# Designing an antibody Fv against a DUF2188 protein

The binder covers a patch of beta strands and the surrounding charged loops on a DUF2188 domain-containing protein from Amycolatopsis. Its heavy chain (HC) lies across the strands and an acidic loop, while its light chain (LC) meets an arginine and a lysine. All structures and binding effects described here are computed, and none is measured.

Target: MAEGDVQTFYSERDGKWKNQVEGRKRASSTSDTKAEAQQAGRELAKNRGVTHVVRKKDGEIAETHDYS

Starting Fv: VH: EVQLVESGGGLVQPGGSLRLSCAASGFKISKFILDWVRQAPGKGLEWVADVEPLLNREIYNQRFKGRFTLSVDRSKNTLYLQMNSLRAEDTAVYYCARKQFSNGGKDYWGQGTLVTVSS VL: DIQMTQSPSSLSASVGDRVTITCKASQDIDEYLAWYQQKPGKAPKLLIYSADLLATGVPSRFSGSGSGTDFTLTISSLQPEDFATYYCQQTYDLSSTFGQGTKVEIK

Structure prediction before any mutation:
């Protein structure tokens, strides 16, 4: 599977918002708030030239931004 | 209320085709990951495929080698499984389920639709 | 594919018993393990996700543990409604796999 988009999502296990590159198993960053995580995820996606996907706590896709 | 309802199962001859439907309500199908999981009579669960429509991502169990194809009709909020070149071993109850992104668990399931492949 | 092996394949138990079911993965899957309960004629129901977190509405007598390759589902005091088949599922890979199931029967 090719490396994919940057996902911003909430982890119930850790009680944190996370950014993760699709295809990797560990988060690239964690934050206490959605806003902080979303900002960090945006910059990561821009630097990688990929899509940034932001999810609600229930996993629903709320926003997508293509930086390719 | 989240609901998933499968339909389209029935009796089909070997080599035939069938299209299963999974009608969703209570959420927009395009914004979630959905799965097909099957269960042959008296047997365990087998993952078939999943799709995330907004991201145009479809992942298939290689066991089925292109005989099965996913599609989505967003206007009907419905997921389809097109099954071709059916074999007796494809006889199963087919479930539609919604996957939780962060952990991969399937927290909503339909009641399934039975496909019987027999002469 | 990651192989998931459950033990035992079946067991008989009485109401009130402590029941332990194990699931072993053919490679390290961290905590990406779910447990499901299935009663005859019904769809599976999610019990445990992320190896040890209870799904909404699941009684506290159910618990999960483990990480890596060895996982356990425990029912601390078996109730009449717990007679069912239980499946583990690895959610580590995009191509997911289930264990073969463990049938819990009344003694």
């Amino acid at each position: 599977m090719a490396e994919g988009d940057v996902q911003t999502f909430y982890s119930e296990r850790d009680g944190k918002w996370k950014n993760q590159v699709e295809g990797r198993k560990r988060a690239s960053s964690t934050s206490d708030t959605k806003a902080e995580a979303q900002q960090a995820g945006r910059e990561l996606a821009k630097n990688r030239g990929v899509t940034h996907v932001v999810r609600k706590k229930d996993g629903e896709i709320a926003e997508t931004h293509d930086y390719s | 209320e989240v609901q998933l309802v499968e339909s389209g199962g029935g009796l089909v001859q070997p080599g035939g085709s069938l299209r299963l439907s999974c009608a969703a309500s209570g959420f927009k199908i395009s914004k979630f990951i959905l799965d097909w999981v099957r269960q042959a009579p008296g047997k365990g669960l087998e993952w078939v495929a999943d799709v995330e429509p907004l991201l145009n991502r479809e992942i298939y169990n290689q066991r089925f080698k292109g005989r099965f194809t996913l599609s989505v009709d967003r206007s009907k909020n419905t997921l389809y499984l097109q099954m071709n070149s059916l074999r007796a071993e494809d006889t199963a109850v087919y479930y539609c389920a919604r996957k939780q992104f962060s952990n991969g668990g399937k927290d909503y399931w339909g009641q399934g639709t039975l496909v019987t492949v027999s002469s | 594919d990651i192989q998931m092996t459950q033990s035992p394949s079946s067991l008989s138990a009485s109401v009130g018993d402590r029941v332990t079911i194990t699931c072993k993965a053919s490679q390290d899957i961290d905590e990406y393990l779910a447990w499901y309960q299935q009663k005859p004629g019904k769809a599976p129901k999610l019990l445990i996700y992320s190896a040890d977190l209870l799904a909404t509405g699941v009684p506290s007598r159910f618990s999960g543990s483990g990480s890596g390759t060895d996982f356990t589902l425990t029912i601390s005091s078996l109730q009449p409604e717990d007679f069912a088949t239980y499946y583990c599922q690895q959610t580590y890979d995009l191509s997911s796999t289930f264990g073969q199931g463990t049938k819990v029967e009344i003694k």

Binder residues carry an HC or LC label, and unlabelled residues belong to the target. Numbering is sequential along each chain, with no antibody scheme applied. Each round mutates the incumbent, the best design so far.

## The rim of the interface

Round 1 puts valine in place of HC Arg57 and glutamine in place of LC Asp30. The arginine forms a salt bridge with Glu22, while the aspartate has no consistent partner. The result is a large predicted loss, and the starting design stays. The variant cannot be placed reliably on the target. Losing the charge pair may contribute, but the two mutations cannot be separated.

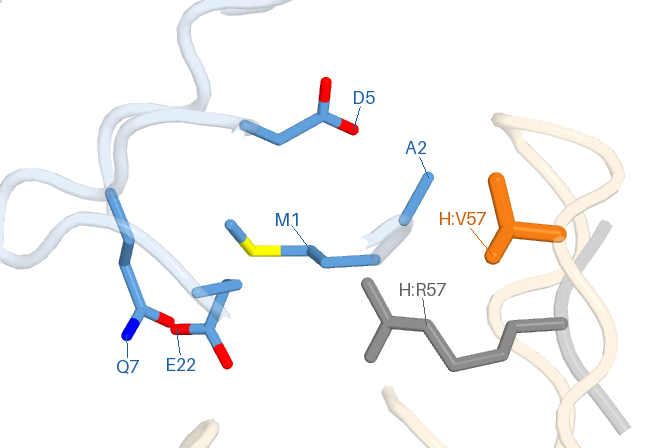
Valine in place of HC Arg57 near Met1, Asp5 and Glu22, with the old side chain gray, the new one orange and target residues blue. Only one of the repeated predictions is pictured each time, with dashes for its possible hydrogen bonds; the discussion ignores those that don't recur across predictions.

Round 2 tries tyrosine in place of HC Phe32, which rests against the loop of Asp58, Gly59 and Glu60. Predicted binding is essentially unchanged, so phenylalanine remains. Tyrosine hydrogen-bonds to both acidic residues but no longer touches Gly59. The new bonds may only repay the cost of taking polar groups out of water.

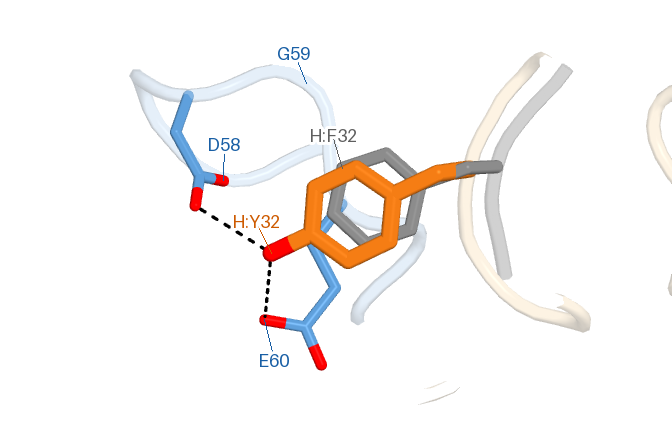
Tyrosine in place of HC Phe32, beside Asp58, Gly59 and Glu60.

In round 3, aspartate goes in place of LC Tyr32, which only grazes Lys25. The calculation is indifferent, and the incumbent stays. Aspartate finds no lasting contact, so an acid near a lysine does not guarantee a salt bridge.

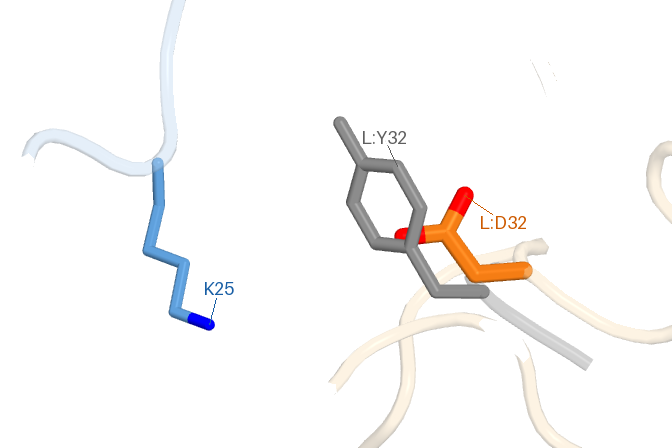
Aspartate in place of LC Tyr32, with Lys25.

## The face of the strands

Round 4 puts isoleucine in place of both HC Leu55, which lies against Val53 and Ile61, and LC Leu53, which touches Arg13. The pair is strongly disfavored by the calculation and is dropped. No dependable bound structure emerges. Isoleucine branches closer to the backbone than leucine, so shape may be the problem at either site.

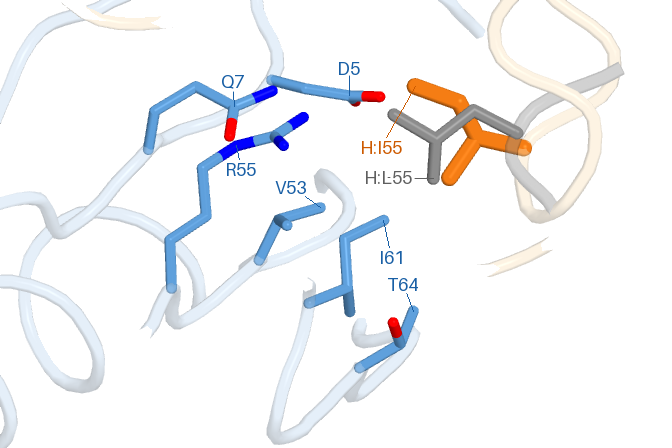
Isoleucine in place of HC Leu55, near Val53, Arg55 and Ile61.

Round 5 brings aspartate in place of HC Phe101 and leucine in place of HC Ser102. The phenylalanine covers Gln7, Phe9 and Arg55, and the serine also touches Phe9. These mutations are predicted to destabilize the complex severely, and neither is kept. There is no trustworthy pose to inspect, though burying a charge where a ring sat and crowding Phe9 are both plausible causes.

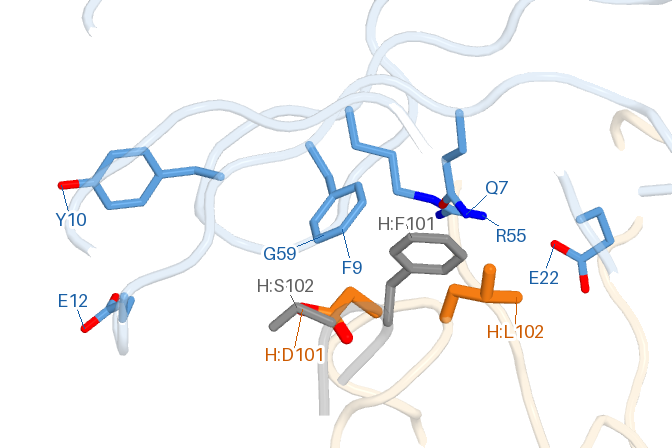
Aspartate in place of HC Phe101 and leucine in place of HC Ser102, near Gln7, Phe9 and Arg55.

## Around Arg13 and Phe9

Round 6 tests tyrosine in place of LC Glu31, which lies against Arg13. This gives a predicted gain, and the variant becomes the incumbent. Tyrosine touches the same arginine. The glutamate makes no salt bridge there despite its charge, and a ring may offer a better surface for the flat guanidinium group.

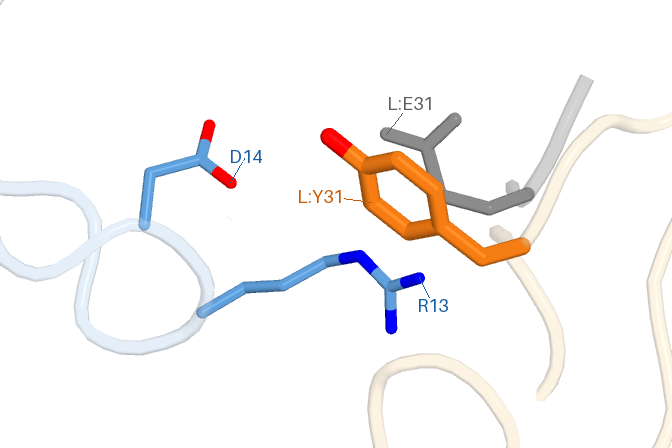
Tyrosine in place of LC Glu31, beside Arg13 and Asp14.

Round 7 puts lysine in place of LC Ser50 and glycine in place of LC Asp52. The serine touches Arg13 and makes a backbone hydrogen bond with it, while the aspartate pairs with its charge. The combination is predicted to impair binding greatly and is discarded. The bound arrangement is uncertain, but adding a positive charge beside an arginine while removing a negative one probably creates repulsion.

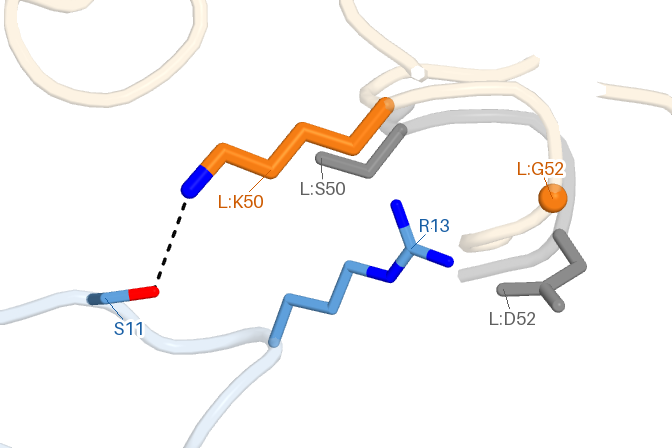
Lysine in place of LC Ser50 and glycine in place of LC Asp52, with Ser11 and Arg13.

Round 8 makes a single mutation, isoleucine in place of HC Ser102, the small residue against Phe9. A large predicted loss follows, so serine stays. The model finds no convincing way to dock the variant. The likely reason is lack of room, which would also fit the leucine of round 5.

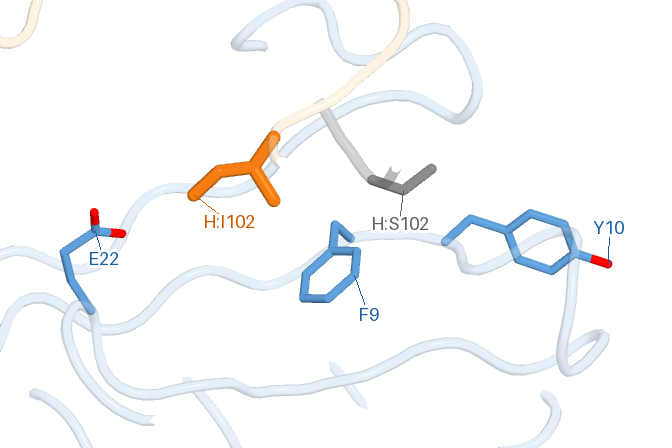
Isoleucine in place of HC Ser102, overlaid on the incumbent's pose near Phe9, Tyr10 and Glu22.

## The charge pairs

Round 9 combines serine in place of HC Arg57, the partner of Glu22, with glutamate in place of LC Tyr31, which rests on Arg13. The pair is disfavored by the calculation, and the incumbent holds. Serine merely brushes Met1, while glutamate still touches Arg13. Because this undoes round 6, the loss need not come from the missing salt bridge.

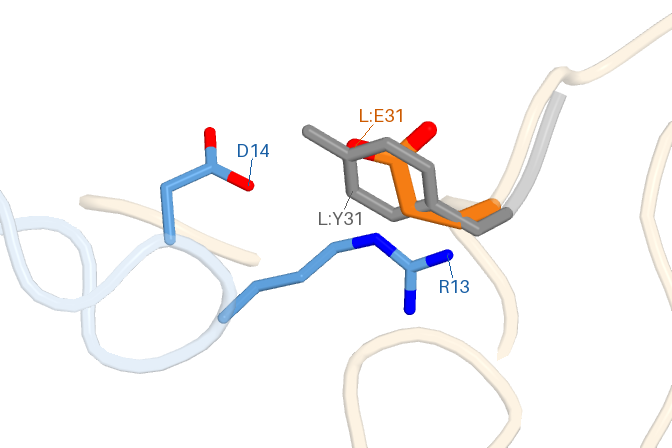
Glutamate in place of LC Tyr31, beside Arg13 and Asp14.

Round 10 introduces histidine in place of HC Glu52 and tyrosine in place of LC Asp52. The glutamate pairs with Arg55 and touches Ile61, and the aspartate pairs with Arg13. The mutations are predicted to destabilize the complex and are not kept. Each new side chain only skims its arginine, and HC Leu55 loses contact with Ile61. The two broken salt bridges are a likely cause, in unknown shares.

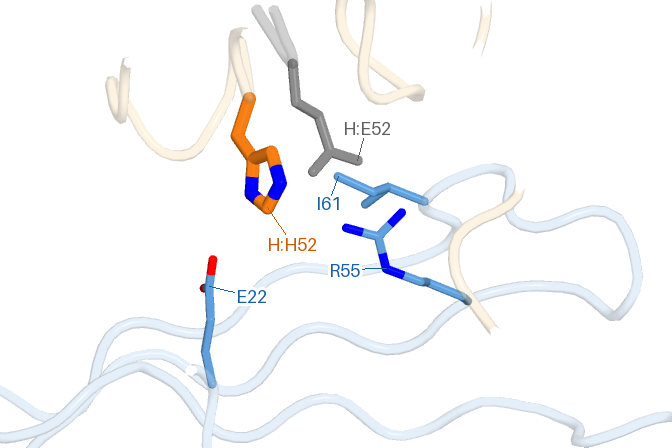
Histidine in place of HC Glu52, with Glu22, Arg55 and Ile61.

## The heavy chain and the acidic loops

Round 11 puts histidine in place of HC Gln100, which has no regular contact, and alanine in place of HC Ser102, next to Phe9. Together they are predicted to improve binding, and both join the incumbent. Histidine hydrogen-bonds to the backbone of Lys57 and leans on Asp58, while alanine keeps the Phe9 contact. The gain could reflect the added hold on the loop, a small nonpolar group suiting the ring, or both.

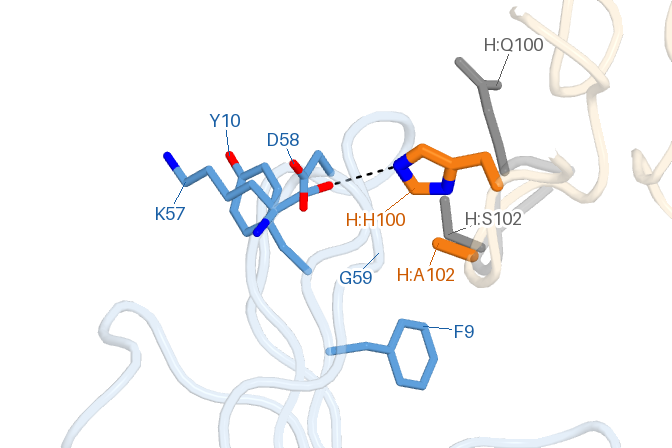
Alanine in place of HC Ser102 and histidine in place of HC Gln100, near Phe9, Lys57 and Asp58.

Round 12 tries leucine in place of HC Lys31 and arginine in place of HC Gly105. The lysine touches Glu60 and shares a backbone-to-backbone hydrogen bond with Ile61, whereas the glycine has no stable partner. This pair is predicted to stabilize the complex and is carried forward. Leucine preserves both contacts, and arginine forms a salt bridge with Glu12. Elsewhere, HC His100 gains a hydrogen bond to the Asp58 backbone and HC Arg57 settles against Met1. The new charge pair is a plausible contributor, although it is not tested alone.

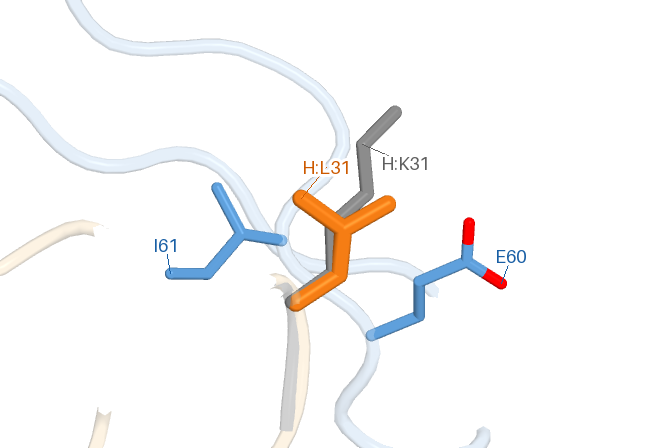
Leucine in place of HC Lys31, beside Glu60 and Ile61.

## The second CDRs and their surroundings

Round 13 puts aspartate in place of LC Ala55, which does not engage the target consistently. Predicted binding stays level, and alanine is retained. Aspartate finds no partner either. HC Arg57 shifts from Met1 to Glu22, with no apparent net benefit.

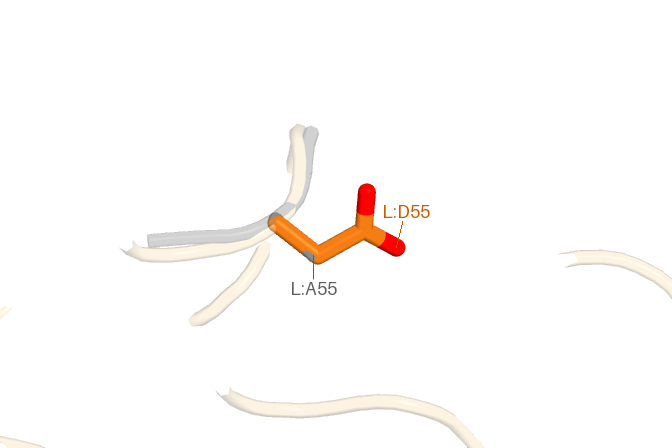
Aspartate in place of LC Ala55, with no target residue close enough to draw.

In round 14, lysine goes in place of HC Asn56, which lightly brushes Met1. The calculation shows no clear preference, so the incumbent stands. Lysine makes no persistent contact and probably faces solvent, while HC Leu31 picks up packing against Ile61.

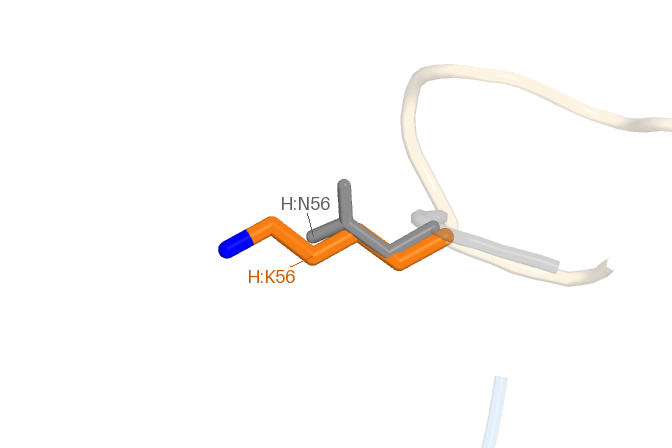
Lysine in place of HC Asn56, with no target residue near enough to show.

Round 15 pairs glycine in place of LC Leu53, now touching Glu12 and Arg13, with phenylalanine in place of LC Asp93, which grazes Lys25. There is no appreciable predicted gain or loss, and neither mutation is kept. Neither new residue holds a contact, and LC Tyr49 loses a hydrogen bond to Glu12. Meanwhile HC Leu31 packs against Ile61, and HC Arg57 trades Met1 for Glu22. These shifts may compensate, but the contacts do not clearly explain the tie.

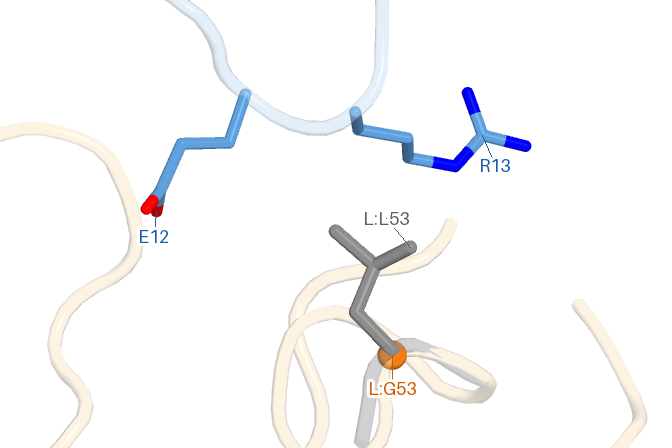
Glycine in place of LC Leu53, with Glu12 and Arg13.

## Beside Glu60 and Arg13

Round 16 puts isoleucine in place of HC Leu31, which touches Glu60 and bonds to the Ile61 backbone, and tryptophan in place of LC Tyr31, against Arg13. The pair is predicted to impair binding, leaving the incumbent in place. Those contacts survive and isoleucine adds packing against Ile61, but HC Phe32 loses Gly59 and HC Arg57 loses Met1. Branching near the backbone or the larger ring may disturb the wider fit.

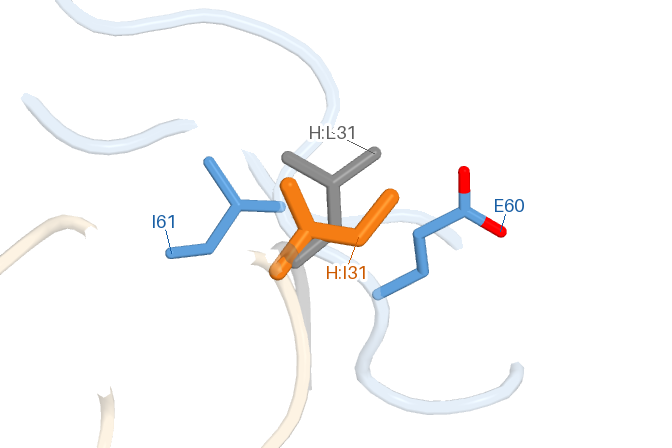
Isoleucine in place of HC Leu31, beside Glu60 and Ile61.

## The whole interface

The best design is the incumbent from round 12, a large predicted gain over the start with a confidently modelled interface. Its new residues are HC Leu31, HC His100, HC Ala102, HC Arg105 and LC Tyr31.

Final Fv: VH: EVQLVESGGGLVQPGGSLRLSCAASGFKISLFILDWVRQAPGKGLEWVADVEPLLNREIYNQRFKGRFTLSVDRSKNTLYLQMNSLRAEDTAVYYCARKHFANGRKDYWGQGTLVTVSS VL: DIQMTQSPSSLSASVGDRVTITCKASQDIDYYLAWYQQKPGKAPKLLIYSADLLATGVPSRFSGSGSGTDFTLTISSLQPEDFATYYCQQTYDLSSTFGQGTKVEIK

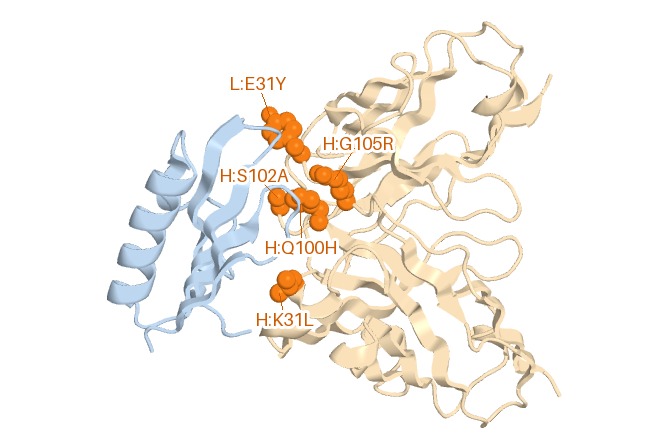
The final complex, with the target pale blue, the binder pale orange and side chains that differ from the start as orange spheres.

On the strands, the predictions favor a close nonpolar fit: an aromatic ring at HC 101 over Gln7, Phe9 and Arg55, a small residue at HC 102, and leucines at HC 54 and HC 55 against Ile61. Along the loop from Lys57 to Ile61, the favored design uses backbone pairing at HC 31, a ring at HC 32 and a hydrogen-bonding histidine at HC 100.

Against the charged residues, the predictions favor an acid at HC 52 for Arg55, arginine at HC 105 for Glu12 and tyrosine at LC 31 for Arg13, though only the tyrosine is tested alone. The starting salt bridges from HC Arg57 and LC Asp52 are absent from the final model, so they appear less essential.

The clearest thing to avoid is bulk at HC 102. Paired mutations also suggest caution with a charge at HC 101, extra positive charge beside Arg13, and isoleucine in place of the interface leucines.